# Reading the interface between a minibinder and an XRE family regulator

The starting design was a 63-residue minibinder that laid two helices against a largely helical target, an XRE family transcriptional regulator. All structures and binding outcomes described here were predicted by computer, not measured.

Target sequence: METTTKPRHIGRNISRIRELREMKQEALAQAIGVSQQTISTIENSETVEDERLQQIAKALGVSAEAIKNFSEESVINYFNSFYDNSGSQGQFGPVYNFNPIEKIIELYDKLVQAEKEKVAYLEKLLNNK

Starting design: SRNEKLLRRAEKALDEVRDMIDKLEAIDDDDNEEKQKTLARLEKMKEILIFLVLILEERIANQ

A model of the two together, with the target as the first chain:
């Protein structure tokens, strides 16, 4: 099962993203208007036609570019783009451009905790009125 | 290994983000602006975490 090589394979990326979203092949098939067998065939293909890939990306809630080119560099760029738009991350600006995946995970530990506090507050405010 | 520890941290964070989305979606107030802004941030965090998990899985497979 485990291998020493991991090919970049668009269909395999789709399969892994779908599984991480806890979505069955049938659910993805329904979302884009094809059969489950068509999804299975797509997930076994190294390439996917661009129009079809856009439909799949939309259904999975990710960009088609991320599916095609997920890599450490692309994830770092995606992370930096999101947080640069916040405007409140001045102390992270130059460091963002060179942050490795490990640093992004470290920052996410703190960001997740901050969001948990906001969600707990919203639950109390909006449910217990 | 280091990558396996990082993977576990990313997976835990992803699970926590999923739980937060579920909690907010259970609130019957779809017009609340802070709820919707928080959901939007959580969805983006979820997307990034999914890719972090995929990258770390690839690293482990190539070790």
């Amino acid at each position: 099962m485990e291998t020493t090589t991991k090919p970049r394979h668009i269909g395999r990326n789709i399969s892994r993203i779908r599984e991480l979203r806890e979505m069955k092949q049938e659910a993805l098939a329904q979302a884009i208007g094809v059969s489950q067998q068509t999804i299975s065939t797509i997930e076994n293909s190294e390439t996917v036609e661009d129009e079809r890939l856009q439909q799949i990306a939309k259904a999975l809630g990710v960009s088609a570019e991320a599916i095609k080119n997920f890599s450490e560099e692309s994830v770092i760029n995606y992370f930096n783009s999101f947080y640069d738009n916040s405007g409140s991350q001045g102390q992270f600006g130059p460091v963002y451009n060179f942050n490795p995946i490990e640093k992004i995970i470290e920052l996410y530990d703190k960001l997740v905790q901050a969001e948990k506090e906001k969600v707990a507050y919203l639950e109390k405010l909006l449910n217990n009125k | 290994s280091r990558n396996e520890k990082l993977l576990r941290r990313a997976e835990k964070a992803l699970d926590e983000v999923r739980d937060m989305i579920d909690k907010l979606e259970a609130i019957d107030d779809d017009d609340n602006e802070e709820k919707q802004k928080t959901l939007a941030r959580l969805e983006k965090m979820k997307e990034i975490l999914i890719f972090l998990v995929l990258i770390l899985e690839e690293r482990i497979a190539n070790q």

Binder helix 1 and the following loop ran along the target helix spanning Glu102 to Leu126. Binder helix 2 supplied a hydrophobic stretch, from Met45 to Ile55, that met target residues including Ile17, Leu20, Phe70, Val75 and Tyr108. Salt bridges bordered this core.

## The two ends of the helical pair

Binding-wise, the N62A mutant was predicted to be essentially unchanged. Binder Asn62, at the end of helix 2, had only grazed target Lys6, and alanine made no lasting contact. The starting design remained the best design so far.

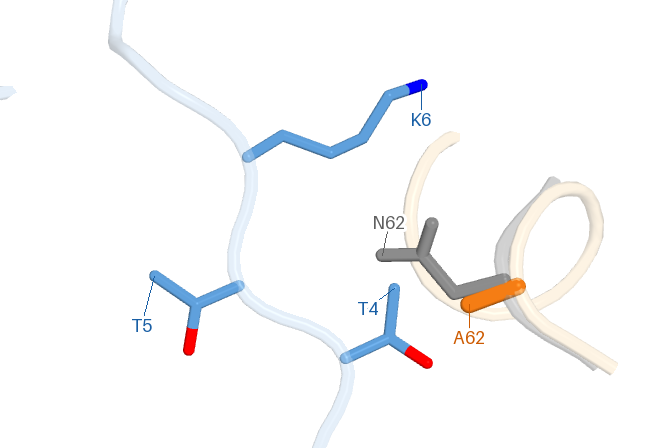
N62A near target Thr4, Thr5 and Lys6, with the old side chain in gray, the new one in orange and target residues in blue. Only one of the repeated predictions is pictured each time, with dashes for its possible hydrogen bonds; the text goes by what most predictions agree on, which may be fewer bonds.

The takeaway for L24Y was that predicted binding deteriorated, so it was dropped. Like leucine, the tyrosine on helix 1 rested against target Val119 and Leu122. Binder Lys23 gained a salt bridge to target Glu123 and binder Glu16 gained packing with target Lys116, but the binder loop lost contacts from Ile27 to target Glu123 and from Asn32 to target Leu126. The larger ring may have nudged the loop away.

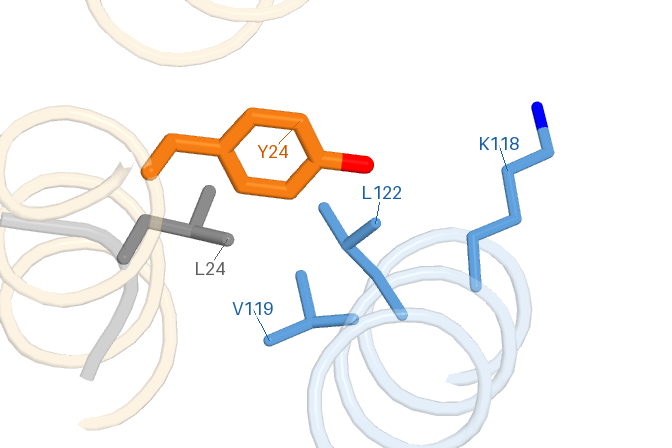
L24Y beside target Lys118, Val119 and Leu122.

In the computational screen, I55L was predicted to leave binding about the same and was not kept. At this helix 2 position, leucine still met target Phe70 and Glu72 but exchanged Ser71 and Val75 for Ile101. Binder Leu54 also lost target Leu20, and binder Arg59 its bridge to target Glu102, suggesting that the patch tolerated some rearrangement.

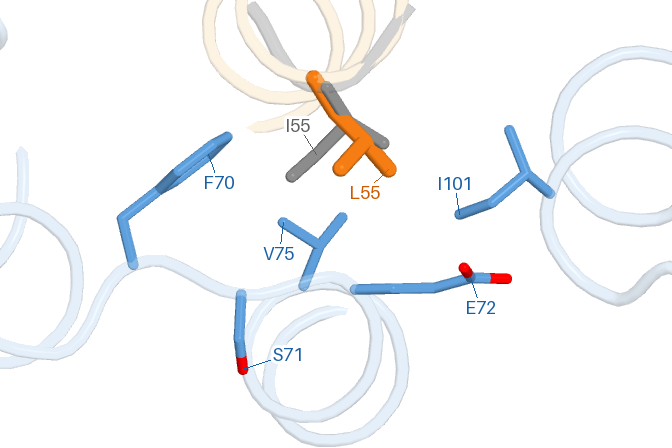
I55L among target Phe70, Ser71, Glu72, Val75 and Ile101.

## The polar rim of helix 2 and the loop

Computed affinity following E57Q turned out comparable, and glutamate stayed. The salt bridge from binder Glu57 to target Arg16 became a hydrogen bond, so a neutral polar partner apparently sufficed.

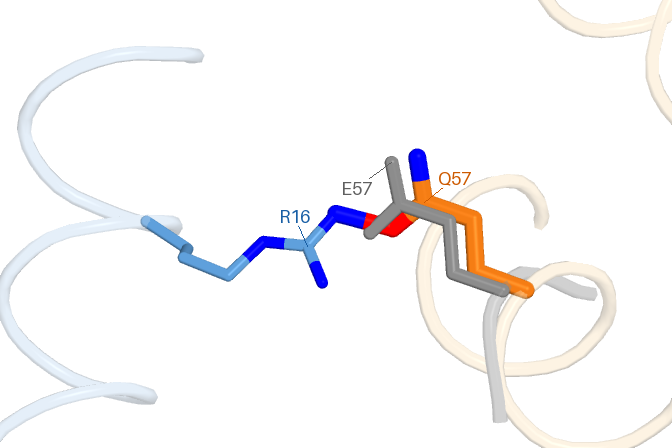
E57Q next to target Arg16.

Next came R59K, which made no real difference to modelled binding and was set aside. Binder Arg59 had bridged target Glu72 and Glu102, whereas lysine, with its smaller charged group, reached only Glu72. A new contact between binder Leu56 and target Ile101 may have compensated.

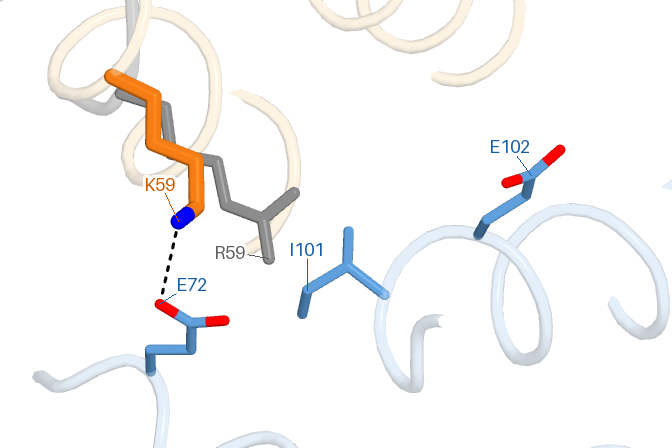
R59K with target Glu72, Ile101 and Glu102.

Predicted binding of the target after K44R remained comparable, and lysine was retained. Binder Lys44 had leaned on target Phe82, while arginine found no stable partner. The hydrogen bond from binder Glu47 to target Tyr78 and the bridge from binder Arg59 to target Glu102 also disappeared. The contacts did not explain why these losses cost so little.

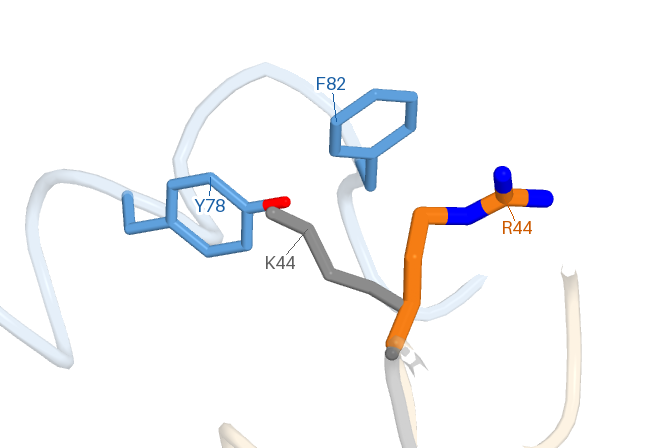
K44R near target Tyr78 and Phe82.

In terms of predicted binding, the N62E mutant was level with the starting design and was not adopted. Glutamate gave up the asparagine's faint contact with target Lys6, despite their opposite charges. Elsewhere, binder Arg2 lost its bridge to target Glu102.

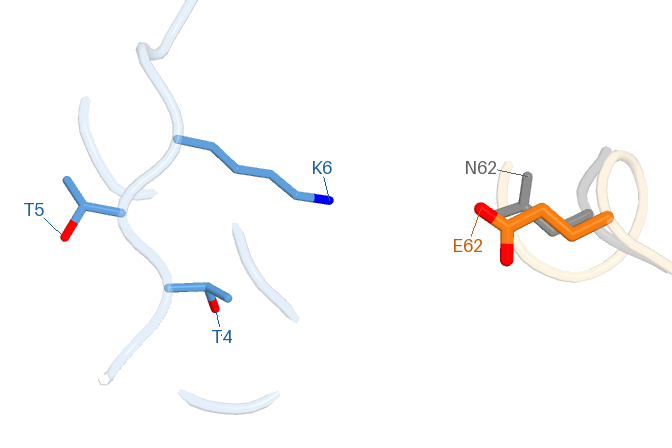
N62E near target Thr4, Thr5 and Lys6.

For A61L+N62T, the upshot was that computed binding held steady, and neither substitution was kept. Binder position 61 had no persistent target contact before or after, and threonine lost the light touch on target Lys6. This tip of helix 2 seemed to contribute little.

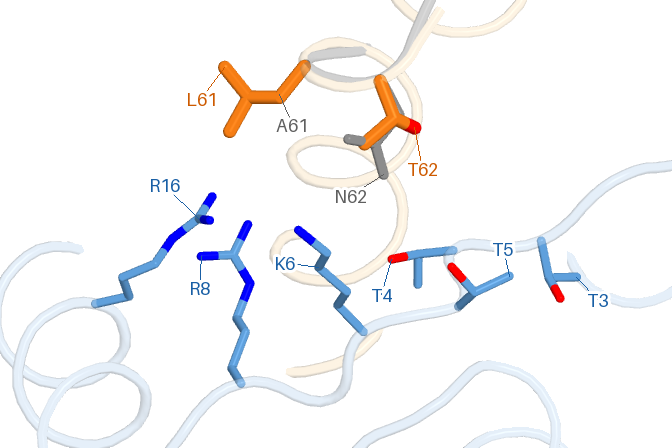
A61L+N62T with target Thr3 to Lys6, Arg8 and Arg16.

The screen predicted that E34W would leave binding much as it was, so it went no further. Binder Glu34, early in helix 2, had lain against target Leu122, and tryptophan met Tyr121 instead. The big ring traded one partner for another.

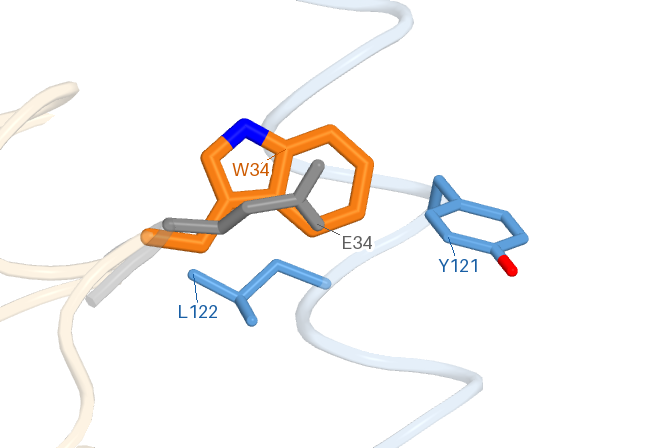
E34W beside target Tyr121 and Leu122.

Expected affinity following E34R+E47A came out similar, and the pair was left behind. Binder Arg34 still touched target Leu122 despite the charge reversal, and binder Ala47 still touched target Tyr78, though without the glutamate's hydrogen bond. Binder Arg2 and Lys23 lost target Glu102 and Val119, respectively. Neither replaced glutamate appeared essential.

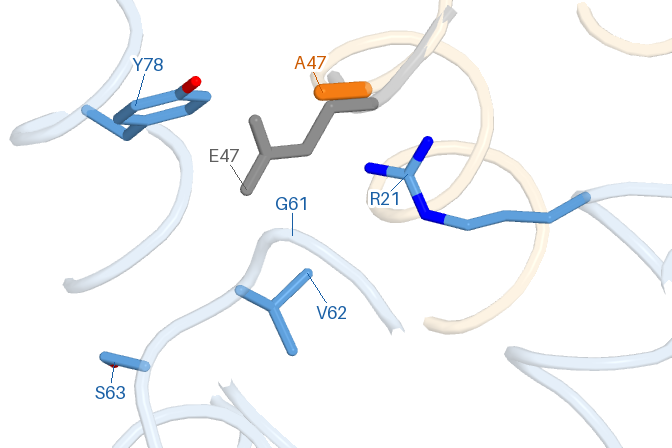
E47A with target Arg21, Gly61, Val62, Ser63 and Tyr78.

Then came N32D+A61M, which did not appreciably change predicted binding and was also passed over. In the binder loop, aspartate sat against target Leu126 as the similarly shaped asparagine had. Binder Met61, like alanine, found no firm contact, and binder Arg2 again lost its bridge to target Glu102.

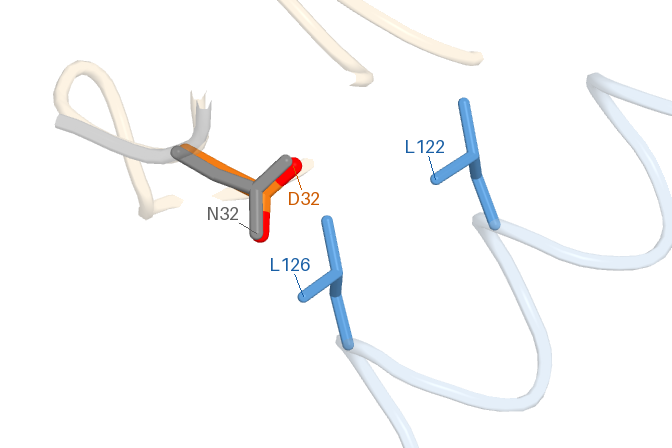
N32D near target Leu122 and Leu126.

## Around target Ile105, Arg21 and the hydrophobic core

Modelled binding of the target improved after R9M, making this mutant the best design so far. On helix 1, binder Arg9 had touched target Ile105 and formed a salt bridge with Asp109. Methionine kept only the Ile105 contact. An exposed salt bridge often yields little because both charges must shed water, and a nonpolar side chain probably suited the isoleucine better.

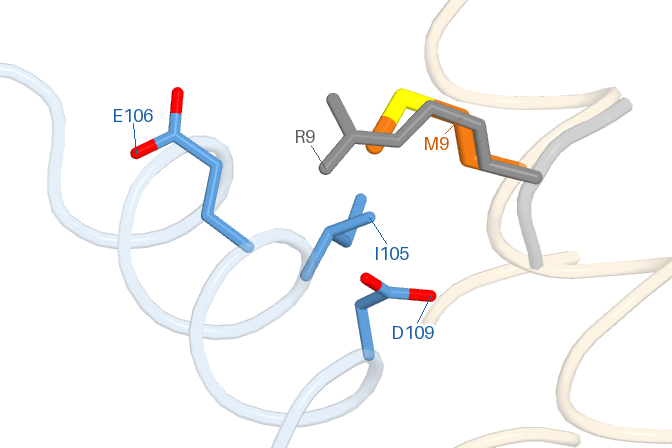
R9M beside target Ile105, Glu106 and Asp109.

Binding-wise, adding K46R was predicted to be an improvement, and it was carried forward with R9M. Binder Lys46 had been close to the like-charged target Arg21. Arginine kept that proximity but also packed against Arg21, and the backbone of binder Leu54 gained a hydrogen bond to target Arg16. Flat guanidinium groups can stack despite their charge, which may have helped here.

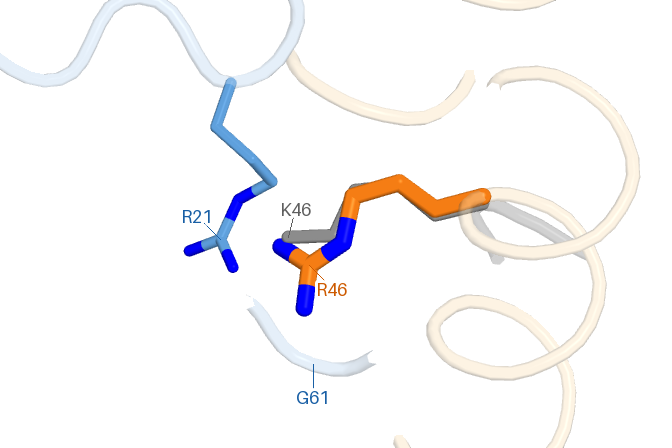
K46R next to target Arg21 and Gly61.

The takeaway for I27Q+R46E was weaker predicted binding, so R9M+K46R remained the best design so far. Binder Glu46 stayed against target Arg21 and turned the repulsion into a salt bridge. However, Gln27 in the binder loop held only target Leu126, where isoleucine had also met Glu123. Binder Asp29 and Lys35 picked up target Leu126, but binder Arg18 lost its bridge to target Glu22, binder Lys23 its contact with target Val119, and binder Leu54 its hydrogen bond to target Arg16. The losses may have outweighed the new charge pair, though neither substitution could be blamed alone.

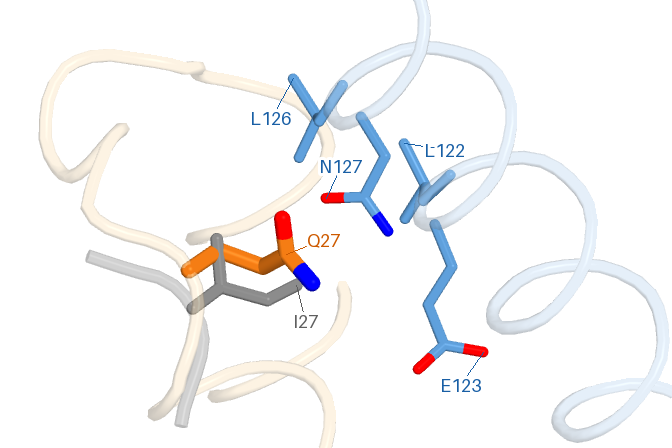
I27Q among target Leu122, Glu123, Leu126 and Asn127.

In the computational screen, L49A+L54M was predicted to strengthen binding, and both substitutions joined the best design so far. Binder Met54 preserved the leucine's contacts with target Arg16, Ile17, Leu20 and Phe70 and extended to Asn13. Binder Ala49 still met target Tyr108, which now also touched binder Ala13. Binder Glu16 gained a hydrogen bond to target Gln113 while approaching the like-charged Asp109. Meanwhile, binder Leu52 lost target Ile101, and binder Glu58 lost target Arg8 and Phe70. Alanine may have made room for the tyrosine while flexible methionine reached farther, but their effects were not separated.

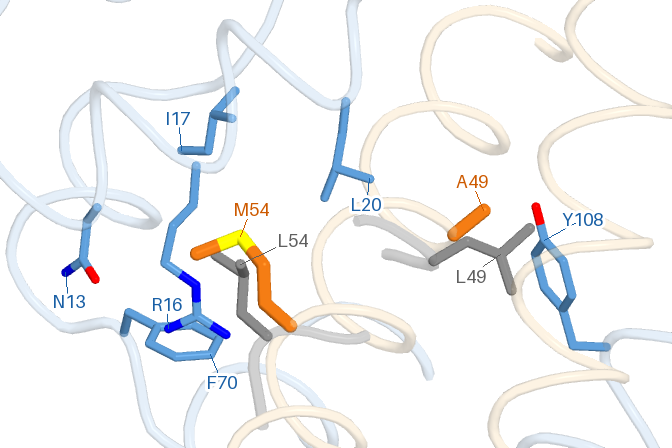
L49A+L54M with target Asn13, Arg16, Ile17, Leu20, Phe70 and Tyr108.

## Along the target's last helix and the Leu20 patch

Predicted affinity following E34Q turned out about equal to that of the best design so far, which kept its glutamate. Glutamine held the contact with target Leu122 but lost a salt bridge that binder Glu34 now made with target Lys118, and binder Arg41 came near that like-charged lysine. The bridge seemed dispensable.

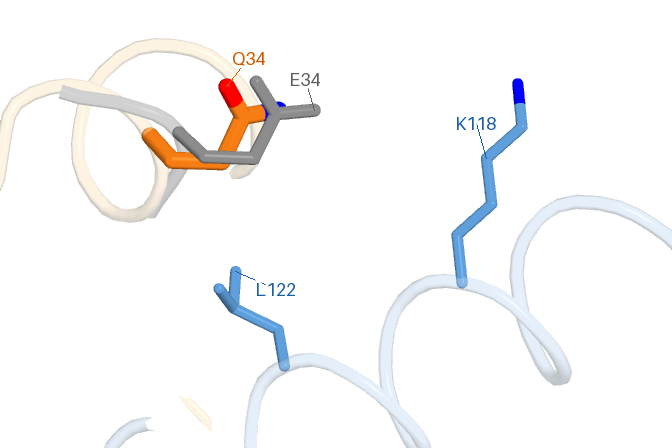
E34Q beside target Lys118 and Leu122.

M20I+R59A came next, left computed binding roughly where it was, and was not retained. Binder Ile20 kept target Lys116 and Val119 but lacked the methionine's reach to Glu115. Binder Ala59 gave up the bridges to target Glu72 and Glu102 and the contact with Ile101. Binder Glu16, Lys23 and Leu24 also lost interactions, while binder Val17 and Ile27 gained target Tyr108 and Leu122, respectively. The contacts did not readily explain the even result.

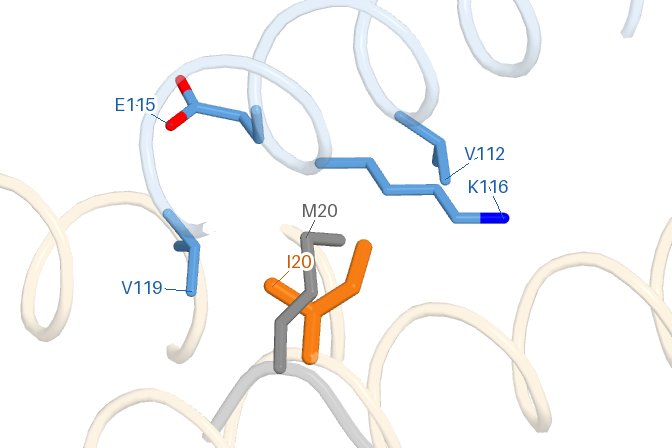
M20I among target Val112, Glu115, Lys116 and Val119.

Binding of the target after R2Q+I50V was predicted to remain comparable, and neither substitution was taken up. Binder position 2 only brushed target Glu102 with either side chain. Binder Val50, one carbon smaller than isoleucine, lost target Arg21 but held Ile17 and Leu20, perhaps the more important partners.

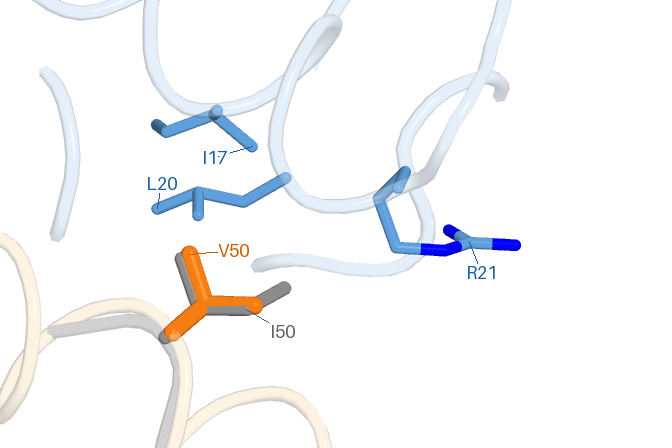
I50V with target Ile17, Leu20 and Arg21.

As for modelled binding, the M9V mutant was essentially unchanged, and methionine stayed. Valine kept the contact with target Ile105 and also touched Asp109. This fitted the idea that nonpolar character mattered more than length at binder position 9.

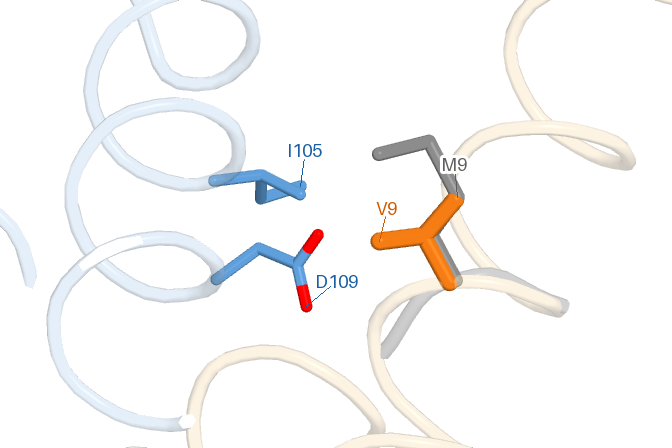
M9V beside target Ile105 and Asp109.

## The interface as a whole

The best design overall was R9M+K46R+L49A+L54M. It was predicted to bind far better than the starting design, with a confidently modelled interface.

Final design: SRNEKLLRMAEKALDEVRDMIDKLEAIDDDDNEEKQKTLARLEKMREIAIFLVMILEERIANQ

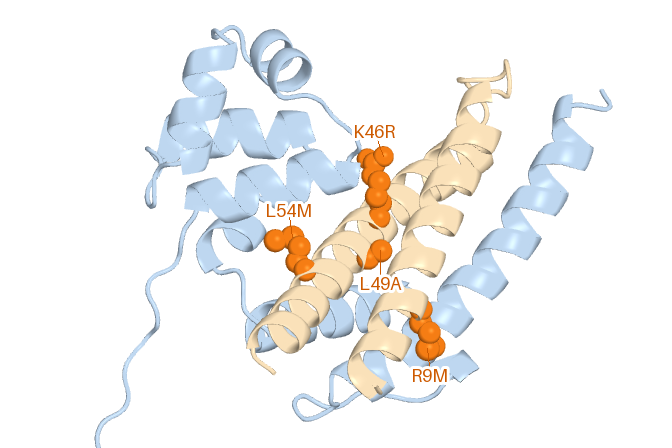
The final complex, with the target in pale blue, the binder in pale orange and the side chains of R9M+K46R+L49A+L54M as orange spheres.

The predictions favored a hydrophobic helix 2 as the core of the interface. Binder Met45, Ile48, Ala49 and Leu52 gathered around target Tyr108, while binder Ile50, Phe51, Met54 and Ile55 covered the target surface formed by Ile17, Leu20, Phe70 and Val75. A small residue at binder position 49 together with methionine at 54 was preferred, as were a nonpolar side chain at 9 and arginine over lysine at 46.

They argued against tyrosine in place of binder Leu24, and against combining a polar residue at 27 with an acid at 46. Substitutions at binder positions 34, 57 and 59 on the rim, or 61 and 62 at the tip, offered no clear gain. On this target, the predictions appeared to favor well-fitted packing over additional charge pairs.